Engineer: The target is a DUF3168 domain-containing protein from Brucellaceae: MNGAALVLQKAILAWLQAAPLLMEKLHGQGIYDNVPPHAAFPYISFGQSQIYAWDTDSGTGEEHNLVLHIWARSNGRRQVLELMMLVEGLMEALASSQQKPDIGGYHLVNLTLQSSQTRNDDLRDGYNGQLRYRAVTEKIEGA

The starting minibinder is: DSKFEEREFAFNQRQLAKDIKDFRKTLKAVQESDGGDLDDLLLELEMVGNRVTATAKKLAAAREALIAARAQ

Folding the sequences together gives this model.
């Protein structure tokens, strides 16, 4: 895993876990980078991410495509939609923060929601919300 | 050189167009609803509307950054 990708994922995880209303709506359950067996609904997990070189004159940036999944019971469409709205607001606050959290040697240059969708998922017997983000990170000079 | 600013401006233009298309699709679903799922569709419409607004702000900021980069 690319160092920028790991740092960004940890920063997003910490940012979301610090939000009291979100954690209340998750009933104190987790936001997971590695979902434990039998995790109780509702919960949030990171999906697959892809990293691409971000072409600059300096040559030190990355573009990330990353996914957040929101899970609830199979009849939980409303709960998923409400959680997605909370997460979207928190991610937008992160994107526009002047005092972004330390992301370990990288600037978070951009963070943009590209798409959202919901669906039933028969395999997990659950309802899924998906938020797909584009992020750009740039290595801090001298770091 | 303004390559970064040009790429970000182009990205946000495409993203805004996509957000508007999604908004129209959701609005059509609201208009065609027989009422059974209307409350959820209205929440989806609000969510996509918020996305349109957020992307429009990012596009405006990207345009300002591009103008500034070209003036250097």
């Amino acid at each position: 895993m690319n160092g920028a990708a790991l740092v960004l994922q940890k920063a997003i995880l910490a940012w979301l876990q610090a939000a009291p209303l979100l954690m209340e709506k998750l009933h104190g359950q987790g936001i997971y980078d590695n979902v434990p067996p039998h995790a109780a609904f509702p919960y949030i997990s990171f999906g697959q991410s892809q990293i691409y070189a971000w072409d600059t004159d300096s040559g030190t940036g990355e573009e990330h495509n990353l996914v957040l999944h929101i899970w609830a019971r199979s009849n939980g469409r409303r709960q998923v939609l409400e959680l997605m709205m909370l997460v979207e607001g928190l991610m937008e606050a992160l994107a526009s923060s002047q005092q972004k959290p330390d992301i370990g040697g990288y600037h978070l240059v951009n963070l943009t929601l590209q798409s959202s969708q919901t669906r039933n998922d028969d395999l997990r017997d659950g309802y899924n919300g998906q938020l797909r983000y584009r992020a750009v990170t740039e290595k801090i000079e001298g770091a | 050189d303004s390559k970064f600013e040009e790429r970000e401006f182009a990205f946000n233009q495409r993203q805004l167009a996509k957000d508007i298309k999604d908004f129209r699709k959701t609005l059509k679903a609201v208009q065609e609803s027989d009422g059974g799922d209307l409350d959820d569709l209205l929440l989806e419409l609000e969510m996509v509307g918020n996305r349109v607004t957020a992307t429009a702000k990012k596009l405006a900021a990207a345009r300002e950054a591009l103008i500034a980069a070209r003036a250097q």

Analyst: Every structure and outcome here is predicted by a model, and none is measured.

Engineer: What happens to affinity with R to W at position 51, in the binder's second helix?

Analyst: Predicted affinity falls sharply. R51 lies against target L113 and hydrogen-bonds to target S116, whereas the mutant has no reliable bound pose. A rigid ring probably cannot replace arginine's flexible stem and polar tip. The start remains the running best.

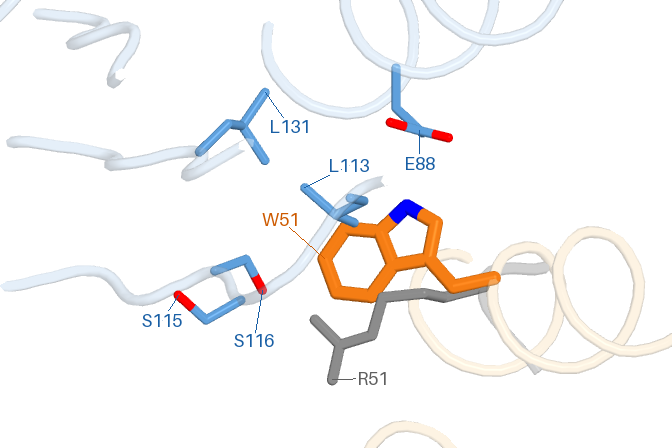
R to W at binder position 51, with the old side chain gray, the new one orange, and target residues including L113 and S116 blue. The close-ups each come from a single predicted structure, whose polar contacts are dashed; the description keeps to bonds found in a majority of the models.

Engineer: Will F to Y at position 11, in the first helix, plus E to N at position 46, in the second, let the binder engage more strongly?

Analyst: No, less strongly, by prediction. Y11 keeps the packing against target R134 and adds a hydrogen bond to target Q114, but loses target T112. N46 only grazes target M85, where E46 rests against it. Either substitution could be responsible.

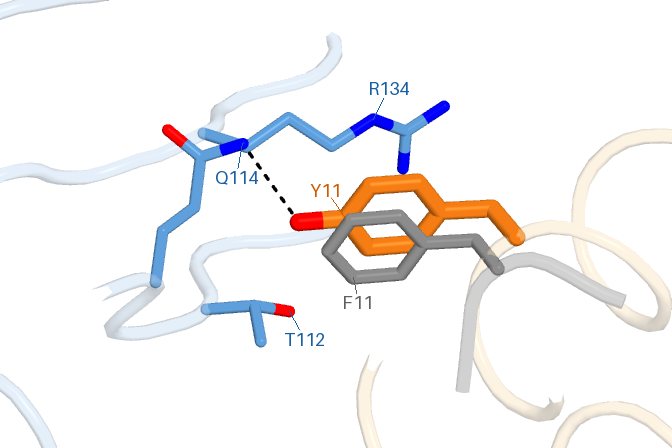
F to Y at binder position 11, beside target T112, Q114 and R134.

Engineer: Does F to H at position 11, alone, improve binding, or is it a liability?

Analyst: It's a predicted liability. Histidine touches and hydrogen-bonds to target R134, but it too gives up target T112. That suggests a nonpolar ring spanning both strand residues is worth more than an added polar contact.

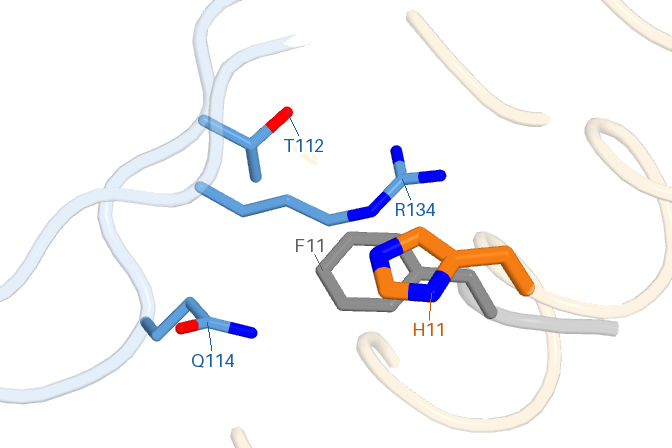
F to H at binder position 11, beside target T112, Q114 and R134.

Engineer: Say the second helix carries E to G at position 46 and K to R at position 58. Gain, loss, or no real change?

Analyst: A predicted loss. Glycine leaves target M85 and may destabilize the helix. R58 keeps the salt bridge to target E92, but trades lysine's hydrogen bond to the target L111 backbone for packing against T112. Binder D40 also loses its salt bridge to target R77. The two substitutions' effects can't be separated here.

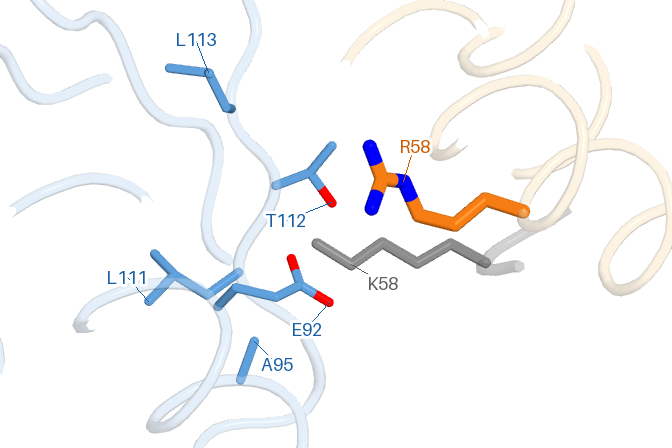
K to R at binder position 58, near target E92, L111 and T112.

Engineer: Say what R to I at position 7, in the first helix, with K to Y at position 58 does to the interaction.

Analyst: It greatly loosens the modelled interaction, leaving no trustworthy pose. In the running best, R7 leans on target W54, and K58 links target E92 and L111. Both long, positive side chains go at once, so neither takes the blame alone.

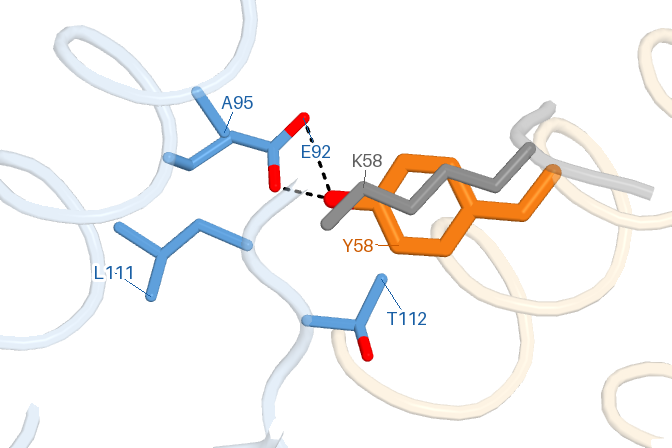
K to Y at binder position 58, near target E92, A95 and L111.

Engineer: What happens to affinity with M to Q at position 47, in the second helix?

Analyst: Computed affinity falls steeply. Methionine nestles against M84 and M85 on the target's helix. Glutamine keeps M85 and hydrogen-bonds to the target L81 backbone, but loses M84, while binder D40 stops packing against target R77. An amide seems poorly suited to this greasy patch.

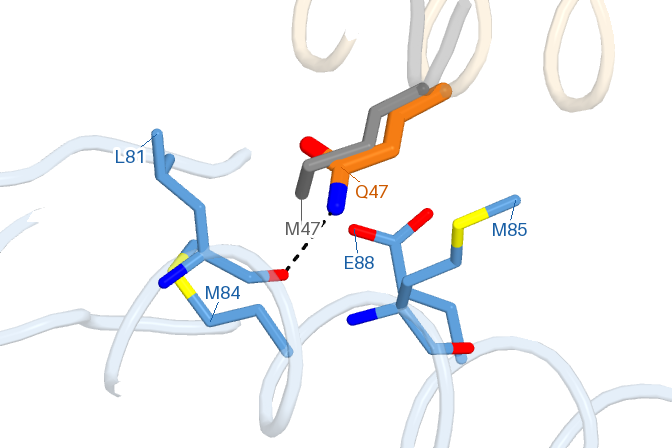
M to Q at binder position 47, facing target L81, M84 and M85.

Engineer: Will K to N at position 18, in the first helix, let the binder engage more strongly?

Analyst: Yes, more strongly in the prediction, and this mutant becomes the running best. K18 only brushes target Q114 and S115, N18 makes no lasting contact, and binder D40 loses its packing against target R77. The contacts don't explain the gain.

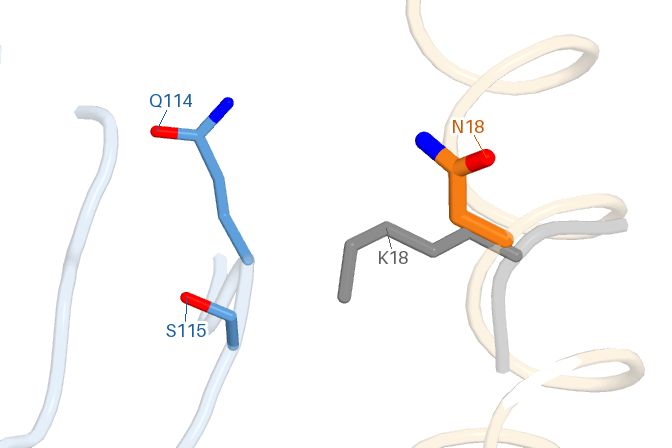
K to N at binder position 18, near target Q114 and S115.

Engineer: Is E to V at position 8, in the first helix, an improvement or a liability?

Analyst: A severe predicted liability. In the running best, E8 hydrogen-bonds to target W54 and N110 and forms a salt bridge with target R134. Valine's side chain can do none of that, which may be why the mutant cannot be placed with confidence.

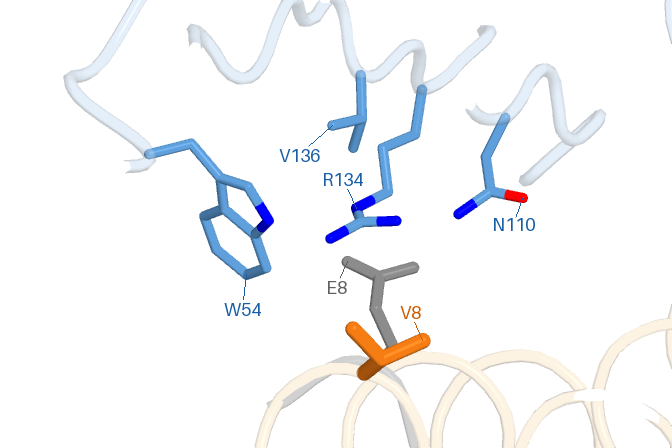
E to V at binder position 8, laid onto the earlier design's pose beside target W54, N110 and R134.

Engineer: Suppose we introduce E to K at position 46. Gain, loss, or no real change?

Analyst: A predicted gain, so K46 joins N18 in the running best. Lysine rests on target M85 just as glutamate does, so the contacts alone don't account for it. Both reach a residue that asparagine and glycine largely miss, and the positive charge may better suit a target helix bearing E82 and E88.

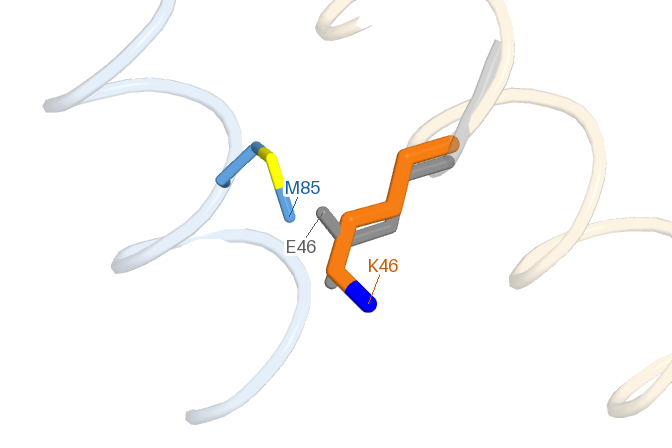
E to K at binder position 46, beside target M85.

Engineer: What does L to F at position 43, in the second helix, do to the interaction?

Analyst: It loosens the predicted interaction considerably. Leucine touches target L81 and M85, and phenylalanine adds target R78 and E82. Elsewhere, binder Q15, D40 and M47 gain contacts, while binder E44 loses target L81 and binder R51 loses target Q114. The larger ring may shift the fit unfavorably despite touching more.

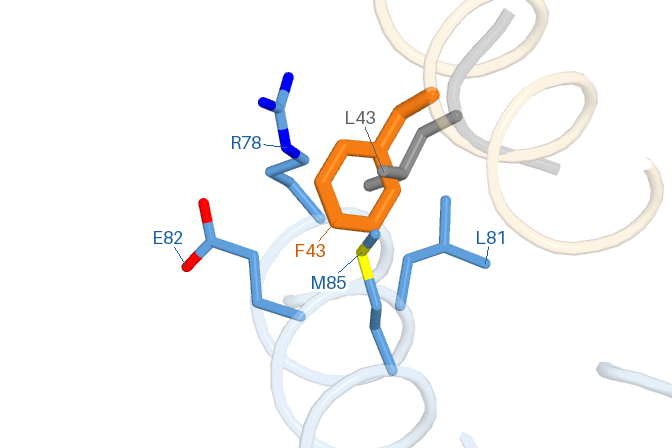
L to F at binder position 43, among target R78, L81, E82 and M85.

Engineer: How does affinity respond to K to R at position 58 on its own?

Analyst: Predicted affinity drops a long way. Here arginine settles against target T112, with neither the salt bridge to target E92 nor the bond to the L111 backbone. Binder D40 also loses its salt bridge to target R77, and binder K46 leaves target M85. Positive charge alone appears insufficient.

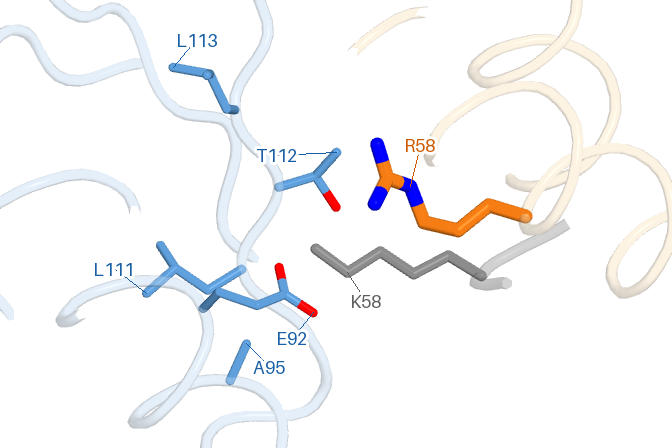
K to R at binder position 58, with target E92, L111 and T112.

Engineer: Will R to Y at position 51 make the binder hold on more strongly?

Analyst: No, it is expected to bind far less strongly. In the running best, R51 lies along target L113 and Q114 and bonds to S116. As with tryptophan, no dependable pose emerges, which suggests that this site tolerates large aromatics poorly.

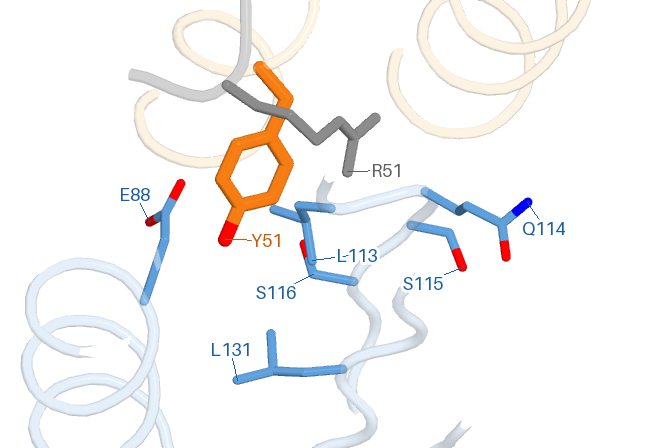
R to Y at binder position 51, near target L113, Q114 and S116.

Engineer: Does F to N at position 4, early in the first helix, help binding or hurt it?

Analyst: It hurts predicted binding badly, and the mutant's placement is uncertain. F4 sits among target W54, T56, V109 and V136, where a loop meets strands. A small polar side chain probably cannot cover that largely hydrophobic surface.

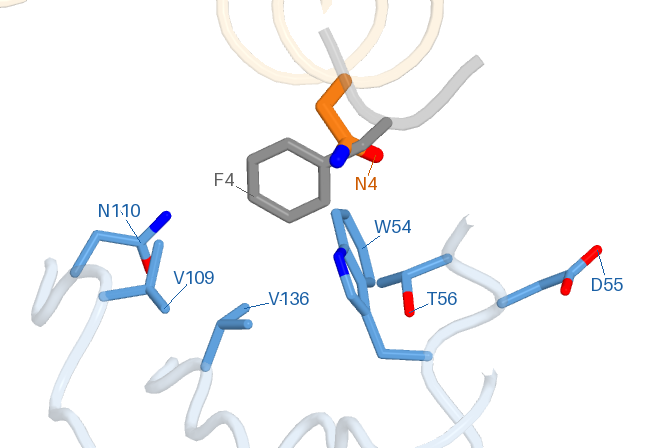
F to N at binder position 4, among target W54, T56, V109 and V136.

Engineer: Take F to H at position 4 instead. Gain, loss, or no real change?

Analyst: A large computed loss. Histidine stays by the target loop, touching W54, D55 and T56 and hydrogen-bonding to the W54 backbone, but abandons target V109 and V136. The ring apparently needs to be hydrophobic enough to settle on those valines.

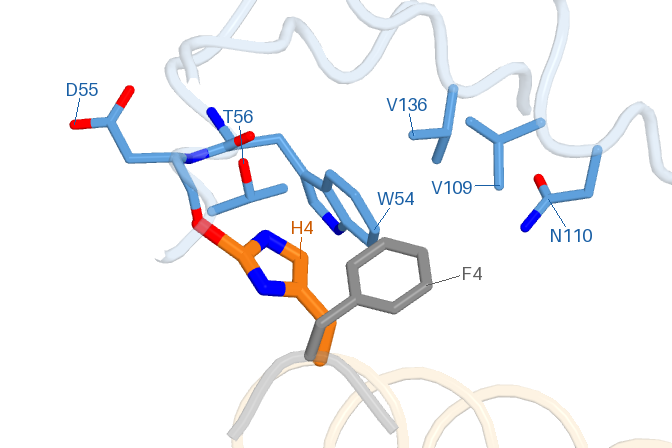
F to H at binder position 4, among target W54, D55, T56, V109 and V136.

Engineer: Say what K to Q at position 58 does to the interaction.

Analyst: It loosens it greatly in the model. Glutamine keeps the bond to the target L111 backbone and adds one to T112, but cannot form the salt bridge to target E92. Binder K57 picks up that bridge, and binder E8 and D40 gain contacts, without making up the difference. Lysine's advantage may be that it reaches both E92 and L111 from one position.

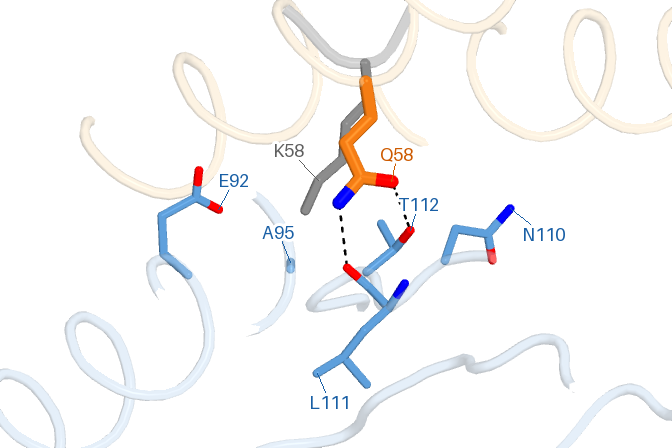
K to Q at binder position 58, near target E92, L111 and T112.

Engineer: What happens to affinity with D to S at position 1, in the binder's opening loop, and M to L at position 47?

Analyst: Predicted affinity holds about steady, so the running best stands. Serine removes a negative charge near target D57 and makes no stable contact. L47 keeps target M84 and M85 and adds E88. Binder R51 gains a backbone hydrogen bond to target E88, while binder D40 loses its salt bridge to target R77. These effects may be small or may cancel.

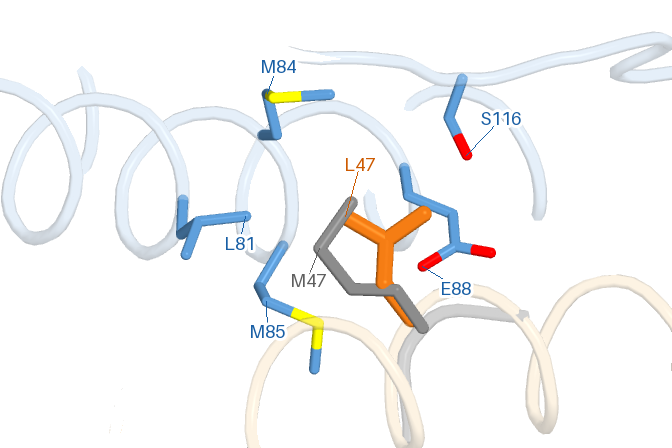
M to L at binder position 47, facing target M84, M85 and E88.

Engineer: Will N to H at position 12, in the first helix, with M to L at position 47 let the binder engage more strongly?

Analyst: Yes, more strongly by prediction, and both substitutions are kept. N12 only skims target T112, whereas H12 hydrogen-bonds to it. L47 again covers target M84, M85 and E88, and binder R51 gains its backbone bond to E88. Binder D40 loses its salt bridge to target R77, and binder L43 and E44 stop packing against target M85 and L81, respectively. The previous mutant points toward H12 as the helpful change, but H12 never appears alone.

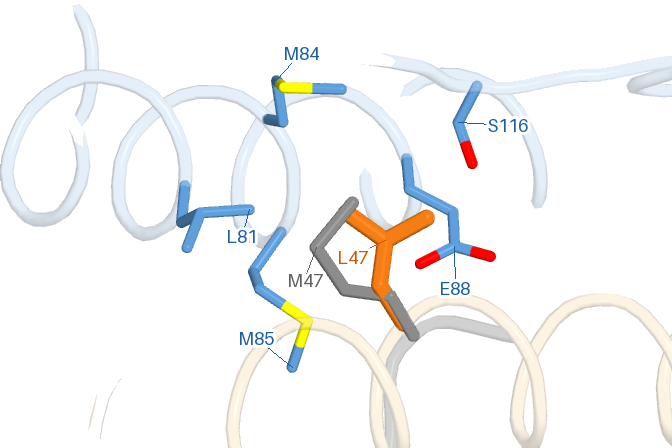
M to L at binder position 47, with target L81, M84, M85 and E88.

Engineer: Which design is best overall?

Analyst: The one carrying N18, K46, H12 and L47, which has a confidently modelled interface and is predicted to bind far better than the start: DSKFEEREFAFHQRQLANDIKDFRKTLKAVQESDGGDLDDLLLELKLVGNRVTATAKKLAAAREALIAARAQ

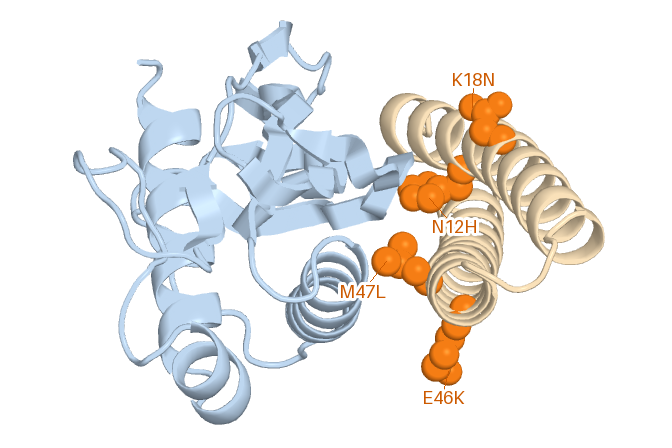
The whole final complex, with the target pale blue, the binder pale orange, and side chains that differ from the start as orange spheres.

Engineer: What does this target want from a binder?

Analyst: On the binder's first helix, the predictions favor a hydrophobic ring at position 4 for target W54, V109 and V136, glutamate at 8 for target N110 and R134, and phenylalanine at 11 across target T112 and R134. Histidine at 12 may add a useful hydrogen bond, and asparagine does better than lysine at 18 for unclear reasons.

On the second helix, they favor leucine at 43 and methionine or leucine at 47 against the target's hydrophobic stretch of L81, M84 and M85, with lysine alongside at 46. Arginine at 51 suits the target strand from L113 to S116, and lysine at 58 ties target E92 to the L111 backbone.

They argue against polar replacements at binder positions 4, 11 and 47, valine at 8, bulky aromatics at 43 and 51, and even arginine in place of K58. An added hydrogen bond is a poor predicted trade when it costs the packing or salt bridge that one of these positions provides.